Student: What is the target, and how does the starting design sit on it? Here are the sequences.

Target: MTRVVYKKNHGHYFECTGHSNYDQNGKDLVCAAVSTLCCTLANSLMEKGIEPIAYEDGAVVIRTSEEDLETSTIFHTVMIGFDCLAEQYGDYIEIF

Starting antibody Fv: VH: QVQLVQSGAELKKPGSSVKVSCKASGYTPSVSSINWVKQAPGQGLEWIGRIFIRDGYTHYNQDFKDKATLTVDKSTNTAYMELSSLRSEDTAVYYCARIYNNGFADWGQGTLVTVSS VL: DIQMTQSPSTLSASVGDRVTITCKASENIGNPLSWYQQKPGKAPKLLIYGASTLQTGVPSRFSGSGSGTDFTLTISSLQPDDFATYYCGQATLLPATFGQGTKVEVK

In silico complex, binder last:
């Protein structure tokens, strides 16, 4: 079960955790999609000088006090991706 | 379990508007979107649109883009659909529904909107 | 838009009959097709998702099959509770669309 947390309160907090090693058909696709969304978020923010707290296999954690439109748009866009994924694969991903 | 509870039946005159509510409750670690479906008397099901609870962004069926307006109140976990410029062909039961695993897994009880002169 | 065409529109059957309803999508949708049961005055109830997966609490006499464009709902031995209208639907490609319905009624 992949767990995604996103909070917007005086900045942004993002956390994606849970083991992505699914061994059944279709579960590898969820792992690939989650990894791509996390990678996109983390690298887009690093281009802006925002370093993740954690960026490793099984855990991506990002906190920033930046509230500018560009930063907020990056989080919003990626969270749309996670929302869509949760509607398709609700047995494998939960968003908080 | 997710429960969707809708507001009560409405009797409206042509030209007026109506606002139907759908409150999500129960087990909701992520109710991502609320969808709206029209069923006219004796007819099938027609998807109107959806609204995402997190951001309030919407997708509309083109057939309803000028008829329906979807909003959400995150603090009460309640979605709203407003139907404008009501006409007799808007008489229907309107359902809210939640997608889970690409199916409409949870449905509200339906709201009958009757438009009569 | 993806059009969903059900056959037949109406079906007369007796308790114990094997009932088969078909649904054809106008384009390949893969296998995220759902089947719904609706009784008069009630909301639709999800029976099957992903073309073939039974929703929790649905009796095992219901089954689904198919992928791509052609899908089938089967009731292996019709029970009195199964007289209802059935819809197929897809909600992966917007707008979400439903078949026109198949009414299963007493012979």
């Amino acid at each position: 079960m992949t767990r995604v947390v996103y909070k917007k309160n005086h900045g942004h907090y993002f956390e994606c955790t849970g083991h992505s090693n699914y061994d059944q058909n279709g579960k590898d696709l969820v792992c690939a999609a989650v990894s791509t969304l996390c990678c996109t978020l983390a690298n887009s923010l690093m281009e802006k000088g925002i370093e993740p707290i954690a960026y490793e296999d099984g855990a991506v954690v990002i906190r920033t006090s930046e509230e500018d439109l560009e930063t907020s748009t990056i989080f919003h866009t990626v969270m749309i991706g996670f929302d869509c994924l949760a509607e398709q694969y609700g047995d494998y991903i939960e968003i908080f | 379990q997710v429960q969707l509870v809708q507001s009560g039946a409405e009797l409206k005159k042509p030209g007026s508007s109506v606002k139907v509510s759908c409150k999500a409750s129960g087990y909701t670690p992520s109710v991502s979107s609320i969808n709206w479906v029209k069923q006219a008397p004796g007819q099938g099901l027609e998807w109107i649109g959806r609204i995402f609870i997190r951001d309030g962004y919407t997708h509309y069926n083109q057939d309803f883009k000028d008829k329906a307006t979807l909003t959400v109140d995150k603090s009460t976990n309640t979605a709203y659909m407003e139907l404008s410029s009501l006409r007799s062909e808007d008489t229907a039961v309107y359902y809210c529904a939640r997608i889970y695993n690409n199916g409409f897994a949870d449905w509200g009880q339906g709201t009958l909107v009757t438009v009569s002169s | 838009d993806i059009q969903m065409t059900q056959s037949p529109s109406t079906l007369s059957a007796s308790v114990g009959d094997r009932v088969t309803i078909t649904c054809k999508a106008s384009e390949n949708i893969g296998n995220p097709l759902s089947w719904y049961q609706q009784k008069p005055g009630k909301a639709p109830k999800l029976l099957i998702y992903g073309a073939s997966t039974l929703q929790t609490g649905v009796p095992s006499r219901f089954s689904g099959s198919g992928s791509g464009t052609d899908f089938t709902l089967t009731i292996s031995s019709l029970q009195p509770d199964d007289f209802a209208t059935y819809y197929c639907g897809q909600a992966t490609l917007l707008p979400a669309t439903f078949g026109q319905g198949t009414k299963v009624e007493v012979k």

Tutor: The target is the bacterial ribosomal processing cysteine protease Prp. Every structure and outcome here comes from computation, not from an assay. HC and LC mark the antibody's heavy and light chains, each numbered sequentially.

Target E87, on a helix, is central: it forms a salt bridge with HC R50 and hydrogen bonds with HC S33 and the backbones of HC N101 and N102. HC R54 pairs with target D83, while HC Y100 and N101 reach the target loop at G90 and D91.

Student: What do HC S30V, F52R, Y57R and Y100M do together?

Tutor: Predicted binding is weaker, so the starting design stays. HC F52 originally rests against target D83 and E87, and HC Y100 hydrogen-bonds to target G90 and D91; the other two positions make little contact. The variant cannot be placed reliably, and no single mutation can be blamed.

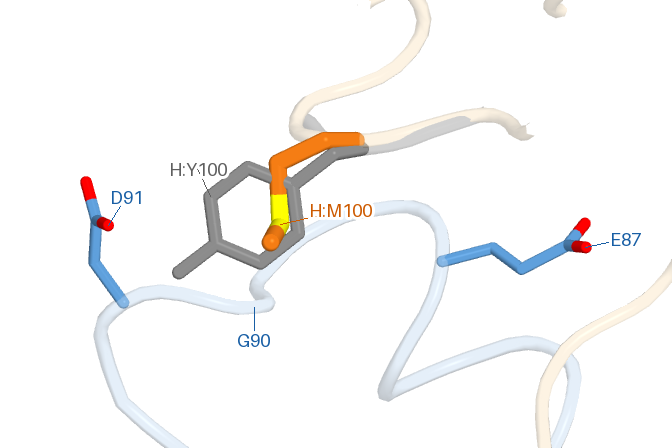
HC Y100M is overlaid on the earlier pose, with the old side chain gray, the new one orange, and target E87, G90 and D91 blue. In every panel, a dashed line is a polar contact in that particular model; the text counts only contacts that most of the models share.

Student: And HC D55P, in CDR-H2?

Tutor: It is disfavored by the calculation. The aspartate hydrogen-bonds to target H76. Proline may sacrifice that bond and constrain the loop, though its position is uncertain.

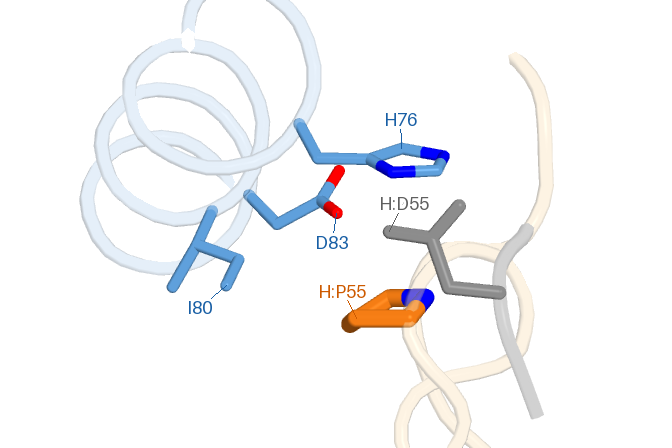
HC D55P is shown with target H76, I80 and D83.

Student: What about HC S32I, in CDR-H1?

Tutor: Predicted affinity increases greatly, making this the best design so far. Serine touches only target E87, whereas isoleucine lies across D83, A86 and E87. HC Y27 also gains contact with target E94. Even acidic residues offer nonpolar carbons, which the larger side chain probably covers better.

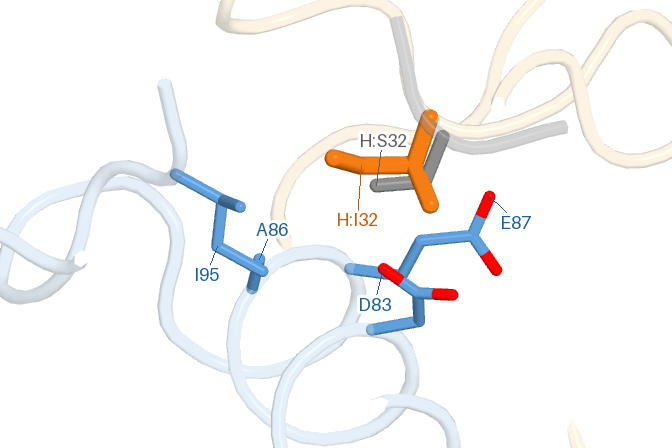
HC S32I appears beside target D83, A86, E87 and I95.

Student: Next door, how does HC S33P fare?

Tutor: It underperforms badly in silico. No dependable pose emerges, but proline lacks both the hydroxyl and the backbone NH of serine, so it presumably loses the hydrogen bonding to target E87.

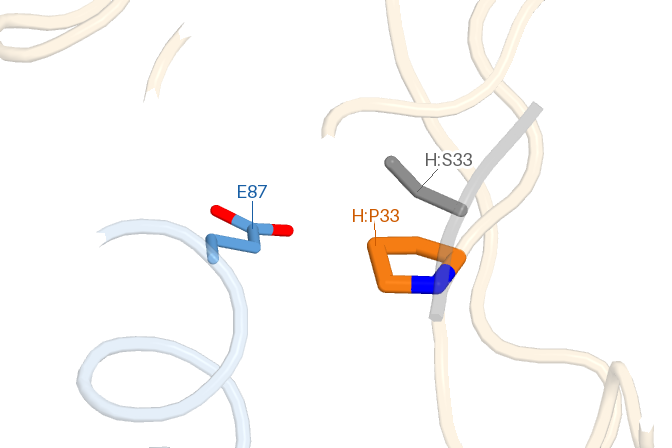
HC S33P is drawn with target E87.

Student: What happens with HC D55F?

Tutor: The modelled interface improves, and the mutation is kept alongside HC S32I. Phenylalanine gives up the hydrogen bond to target H76 but packs against H76, M79 and I80, while HC R54 adds packing on target D83. This largely nonpolar stretch of helix seems to suit a broad ring better than a charge.

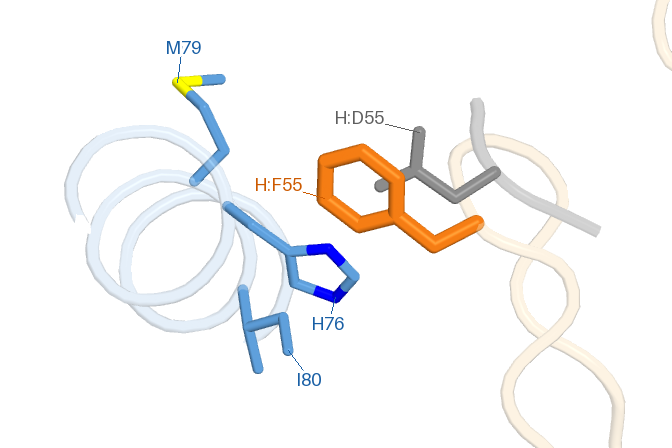
HC D55F is shown against target H76, M79 and I80.

Student: How about combining HC I32V, R50D, F55Y and Y100T?

Tutor: Predicted binding is much weaker. All four original residues contact the target, and the variant has no trustworthy pose. Turning HC R50, the salt-bridge partner of target E87, into an acid could cause repulsion, but this trial does not isolate that.

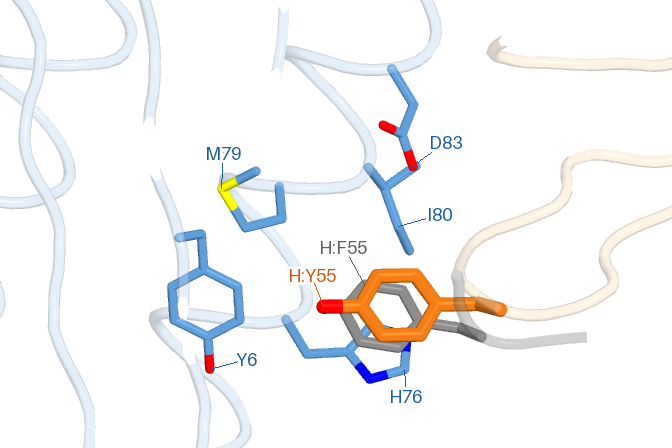
HC F55Y appears with target Y6, H76, M79, I80 and D83.

Student: And HC P29N, F55L, Y100W and N101S?

Tutor: The modelled interface deteriorates sharply. HC N29 still touches target F96, and HC L55 keeps the ring's partners. In CDR-H3, however, HC positions 100 and 101 lose their hydrogen bonds to target G90 and D91, and HC N102 loses its backbone bond to target E87. Those losses are a plausible cause, though the mutations cannot be separated.

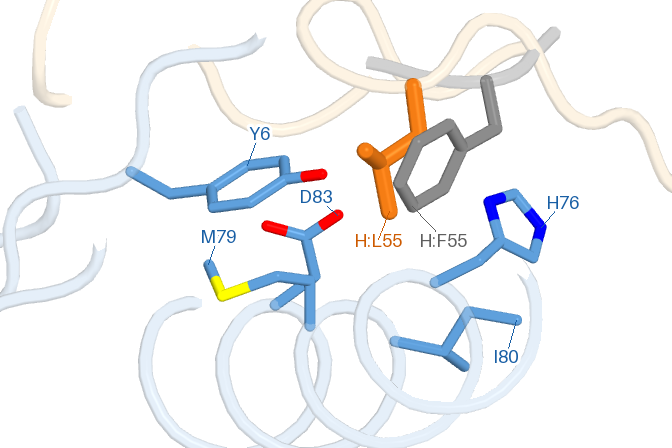
HC F55L is drawn among target Y6, H76, M79, I80 and D83.

Student: What comes of HC P29V, I32H, Y100V and N101Y?

Tutor: The calculation strongly disfavors them. They replace residues that pack on target F96 and the helix, or hydrogen-bond to the target loop. Without a reliable placement, it is unclear which change matters.

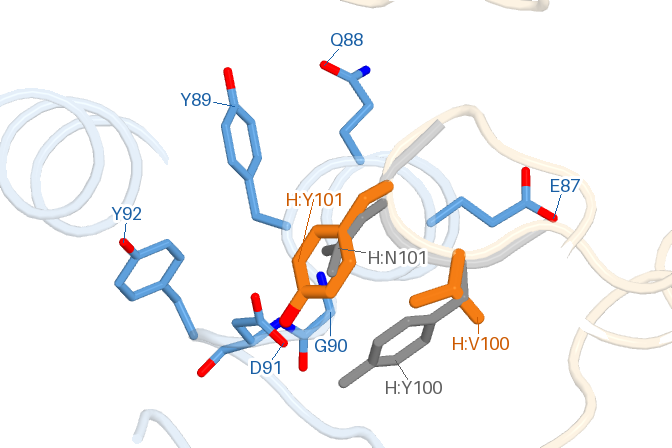
HC N101Y and Y100V are overlaid on the earlier pose near target E87 through Y92.

Student: What does HC S33E do?

Tutor: Predicted affinity decreases steeply. Serine's hydrogen bonds to target E87 give way to a negative charge beside that acid, which likely repels it. HC I32 also loses its contact there.

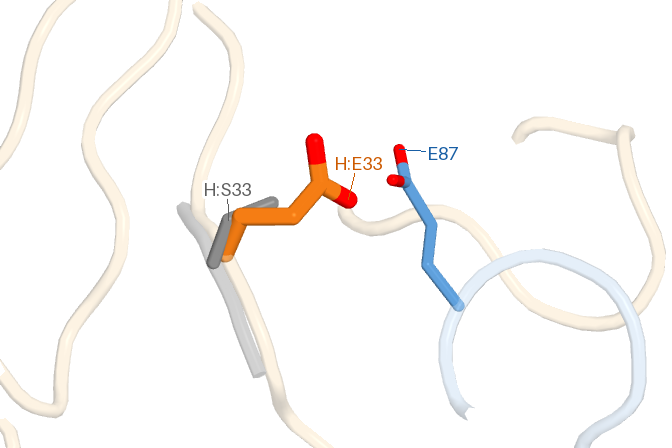
HC S33E is shown beside target E87.

Student: And HC F55V?

Tutor: It underperforms in silico by a wide margin. Valine keeps target H76 but no longer reaches M79 or I80. Being hydrophobic is apparently not enough without the size to span the patch.

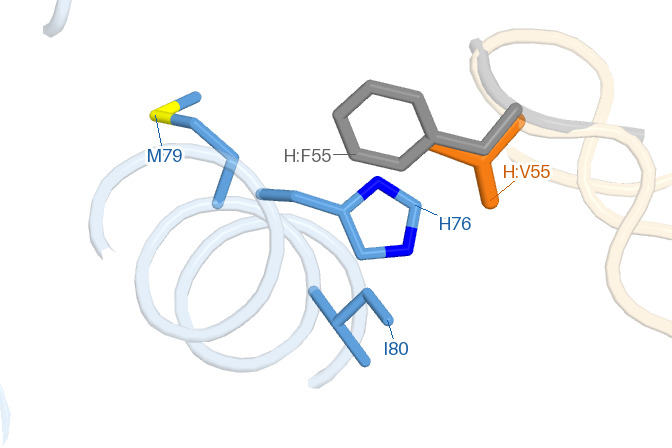
HC F55V appears with target H76, M79 and I80.

Student: How does HC I32A compare?

Tutor: Predicted binding is far weaker. Alanine still touches target D83 and E87 but loses A86, suggesting that isoleucine's bulk fills useful space along the helix.

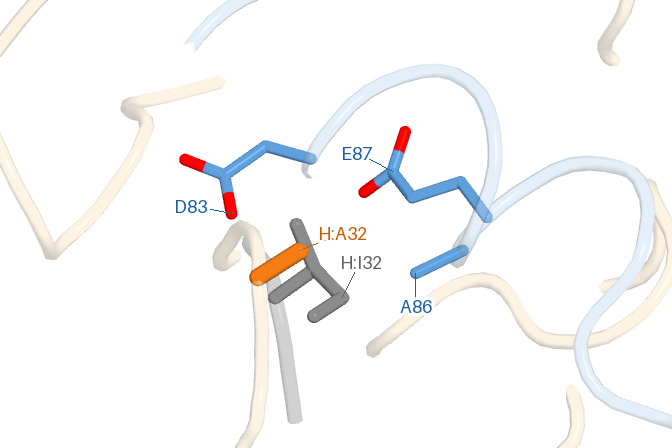
HC I32A is drawn with target D83, A86 and E87.

Student: What about HC P29A, S33H, F52R and Y100L?

Tutor: This set outperforms the best design so far in silico, and all four are carried forward. Where HC F52 only grazes the helix, arginine packs on target I80 and forms a salt bridge with D83. HC H33 retains a hydrogen bond to target E87, HC A29 stays on target F96, and HC S30 gains a bond to the target I95 backbone.

There are costs: HC L100 lacks tyrosine's hydrogen bonds, HC R50 loses its salt bridge, and HC I32 leaves target A86. The new charge pair may help compensate, but HC F52R also appears in the disfavored first trial, so credit belongs to the combination.

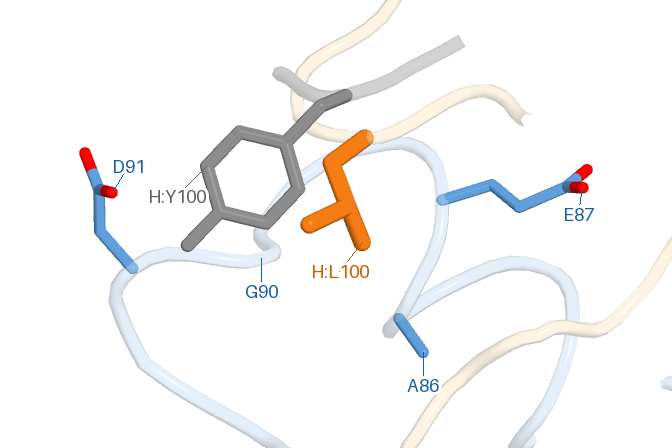
HC Y100L is shown near target A86, E87, G90 and D91.

Student: What follows from HC A29P, I32S, H33S and R52W?

Tutor: The modelled interface deteriorates markedly. HC W52 packs on target D83, C84 and E87 but cannot keep arginine's salt bridge. HC S32 hydrogen-bonds to target D83 while giving up E87 and I95, and HC Y27 loses target E94 and F96. Gains elsewhere, including the restored HC R50 salt bridge, evidently fall short.

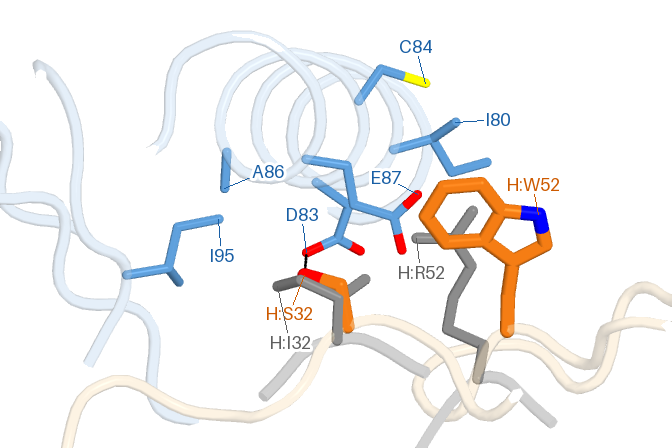
HC I32S and R52W appear with target I80, D83, C84, A86, E87 and I95.

Student: And HC N101Y alone?

Tutor: There is a large decrease in predicted affinity. Asparagine hydrogen-bonds to target D91 and the backbone around it. The variant's pose is unresolved, but tyrosine is probably too bulky to reproduce that compact network.

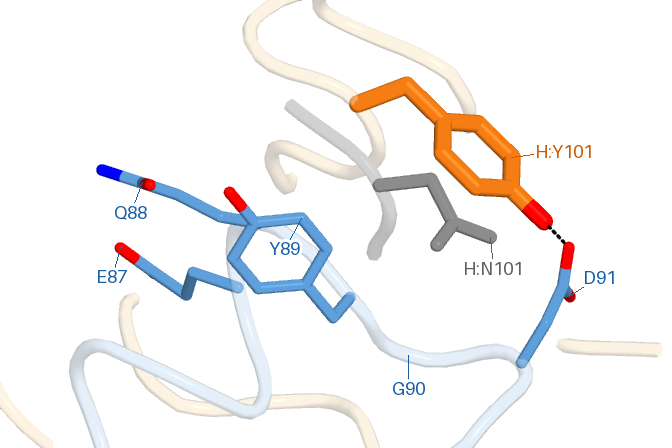
HC N101Y is drawn beside target E87 through D91.

Student: How does HC I32K fare?

Tutor: It is heavily disfavored by the calculation. Isoleucine now nestles among target D83, E87 and I95. Lysine might seem to complement those acids, yet it yields no convincing pose, so the site appears to prefer nonpolar packing.

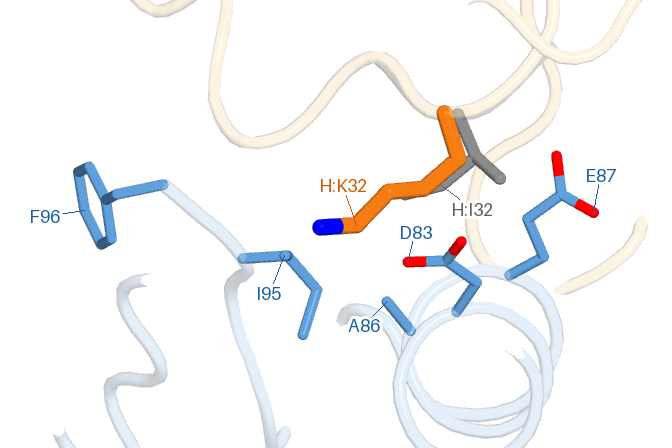
HC I32K is overlaid on the earlier pose with target D83, A86, E87, I95 and F96.

Student: What about HC Y27H, I32N, R52F and L100M?

Tutor: Predicted binding is much weaker. The set changes HC Y27, which holds target E94 and F96, makes HC position 32 polar, and removes the charge pairing with target D83. Any of these could contribute, but the structure is too uncertain to tell.

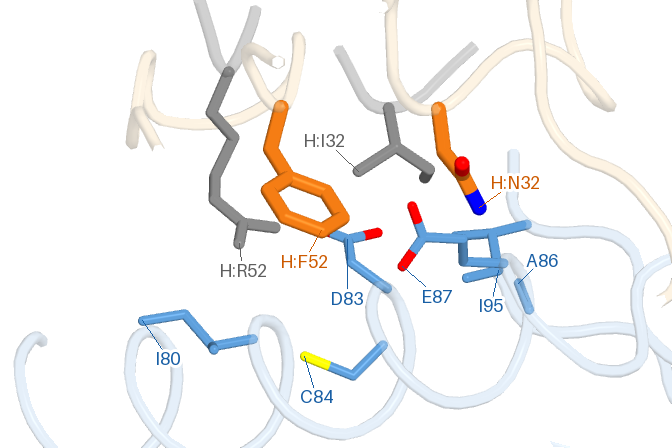
HC I32N and R52F are shown with target I80, D83, C84, A86, E87 and I95.

Student: Which design comes out best overall?

Tutor: The one carrying HC P29A, S32I, S33H, F52R, D55F and Y100L. Its predicted binding is far stronger than the starting design's, and its interface is modelled with confidence.

Final design: VH: QVQLVQSGAELKKPGSSVKVSCKASGYTASVIHINWVKQAPGQGLEWIGRIRIRFGYTHYNQDFKDKATLTVDKSTNTAYMELSSLRSEDTAVYYCARILNNGFADWGQGTLVTVSS VL: DIQMTQSPSTLSASVGDRVTITCKASENIGNPLSWYQQKPGKAPKLLIYGASTLQTGVPSRFSGSGSGTDFTLTISSLQPDDFATYYCGQATLLPATFGQGTKVEVK

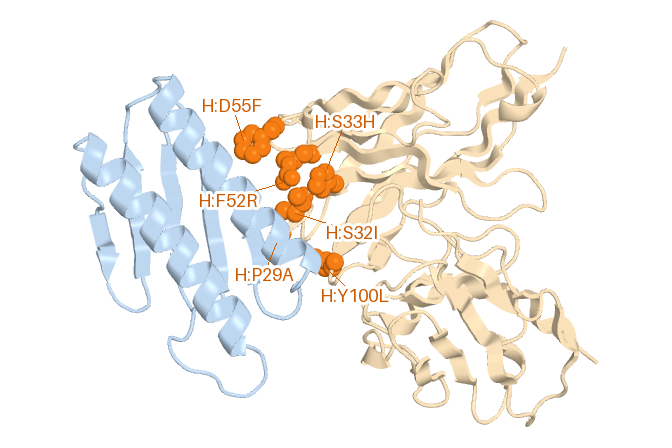
The final complex shows the target pale blue and the binder pale orange, with side chains that differ from the start as orange spheres.

Student: So what does this target want from a binder?

Tutor: Most clearly, the predictions favor substantial nonpolar side chains against its helix: isoleucine at HC 32, between target D83, E87 and I95, and phenylalanine at HC 55, over target H76 and I80. They also favor a hydrogen-bond donor at HC 33 for target E87, and a compact asparagine at HC 101 for target G90 and D91.

Arginine at HC 52, facing target D83, has support only in combination, as does dispensing with tyrosine at HC 100. Around the edges, HC Y27, A29 and S30 engage the target strand from E94 to F96, and LC Y49 hydrogen-bonds to target D91.

The predictions argue against proline at HC 33 or 55, an acid at HC 33, shrinking HC 32 or 55, lysine at HC 32, and tyrosine at HC 101.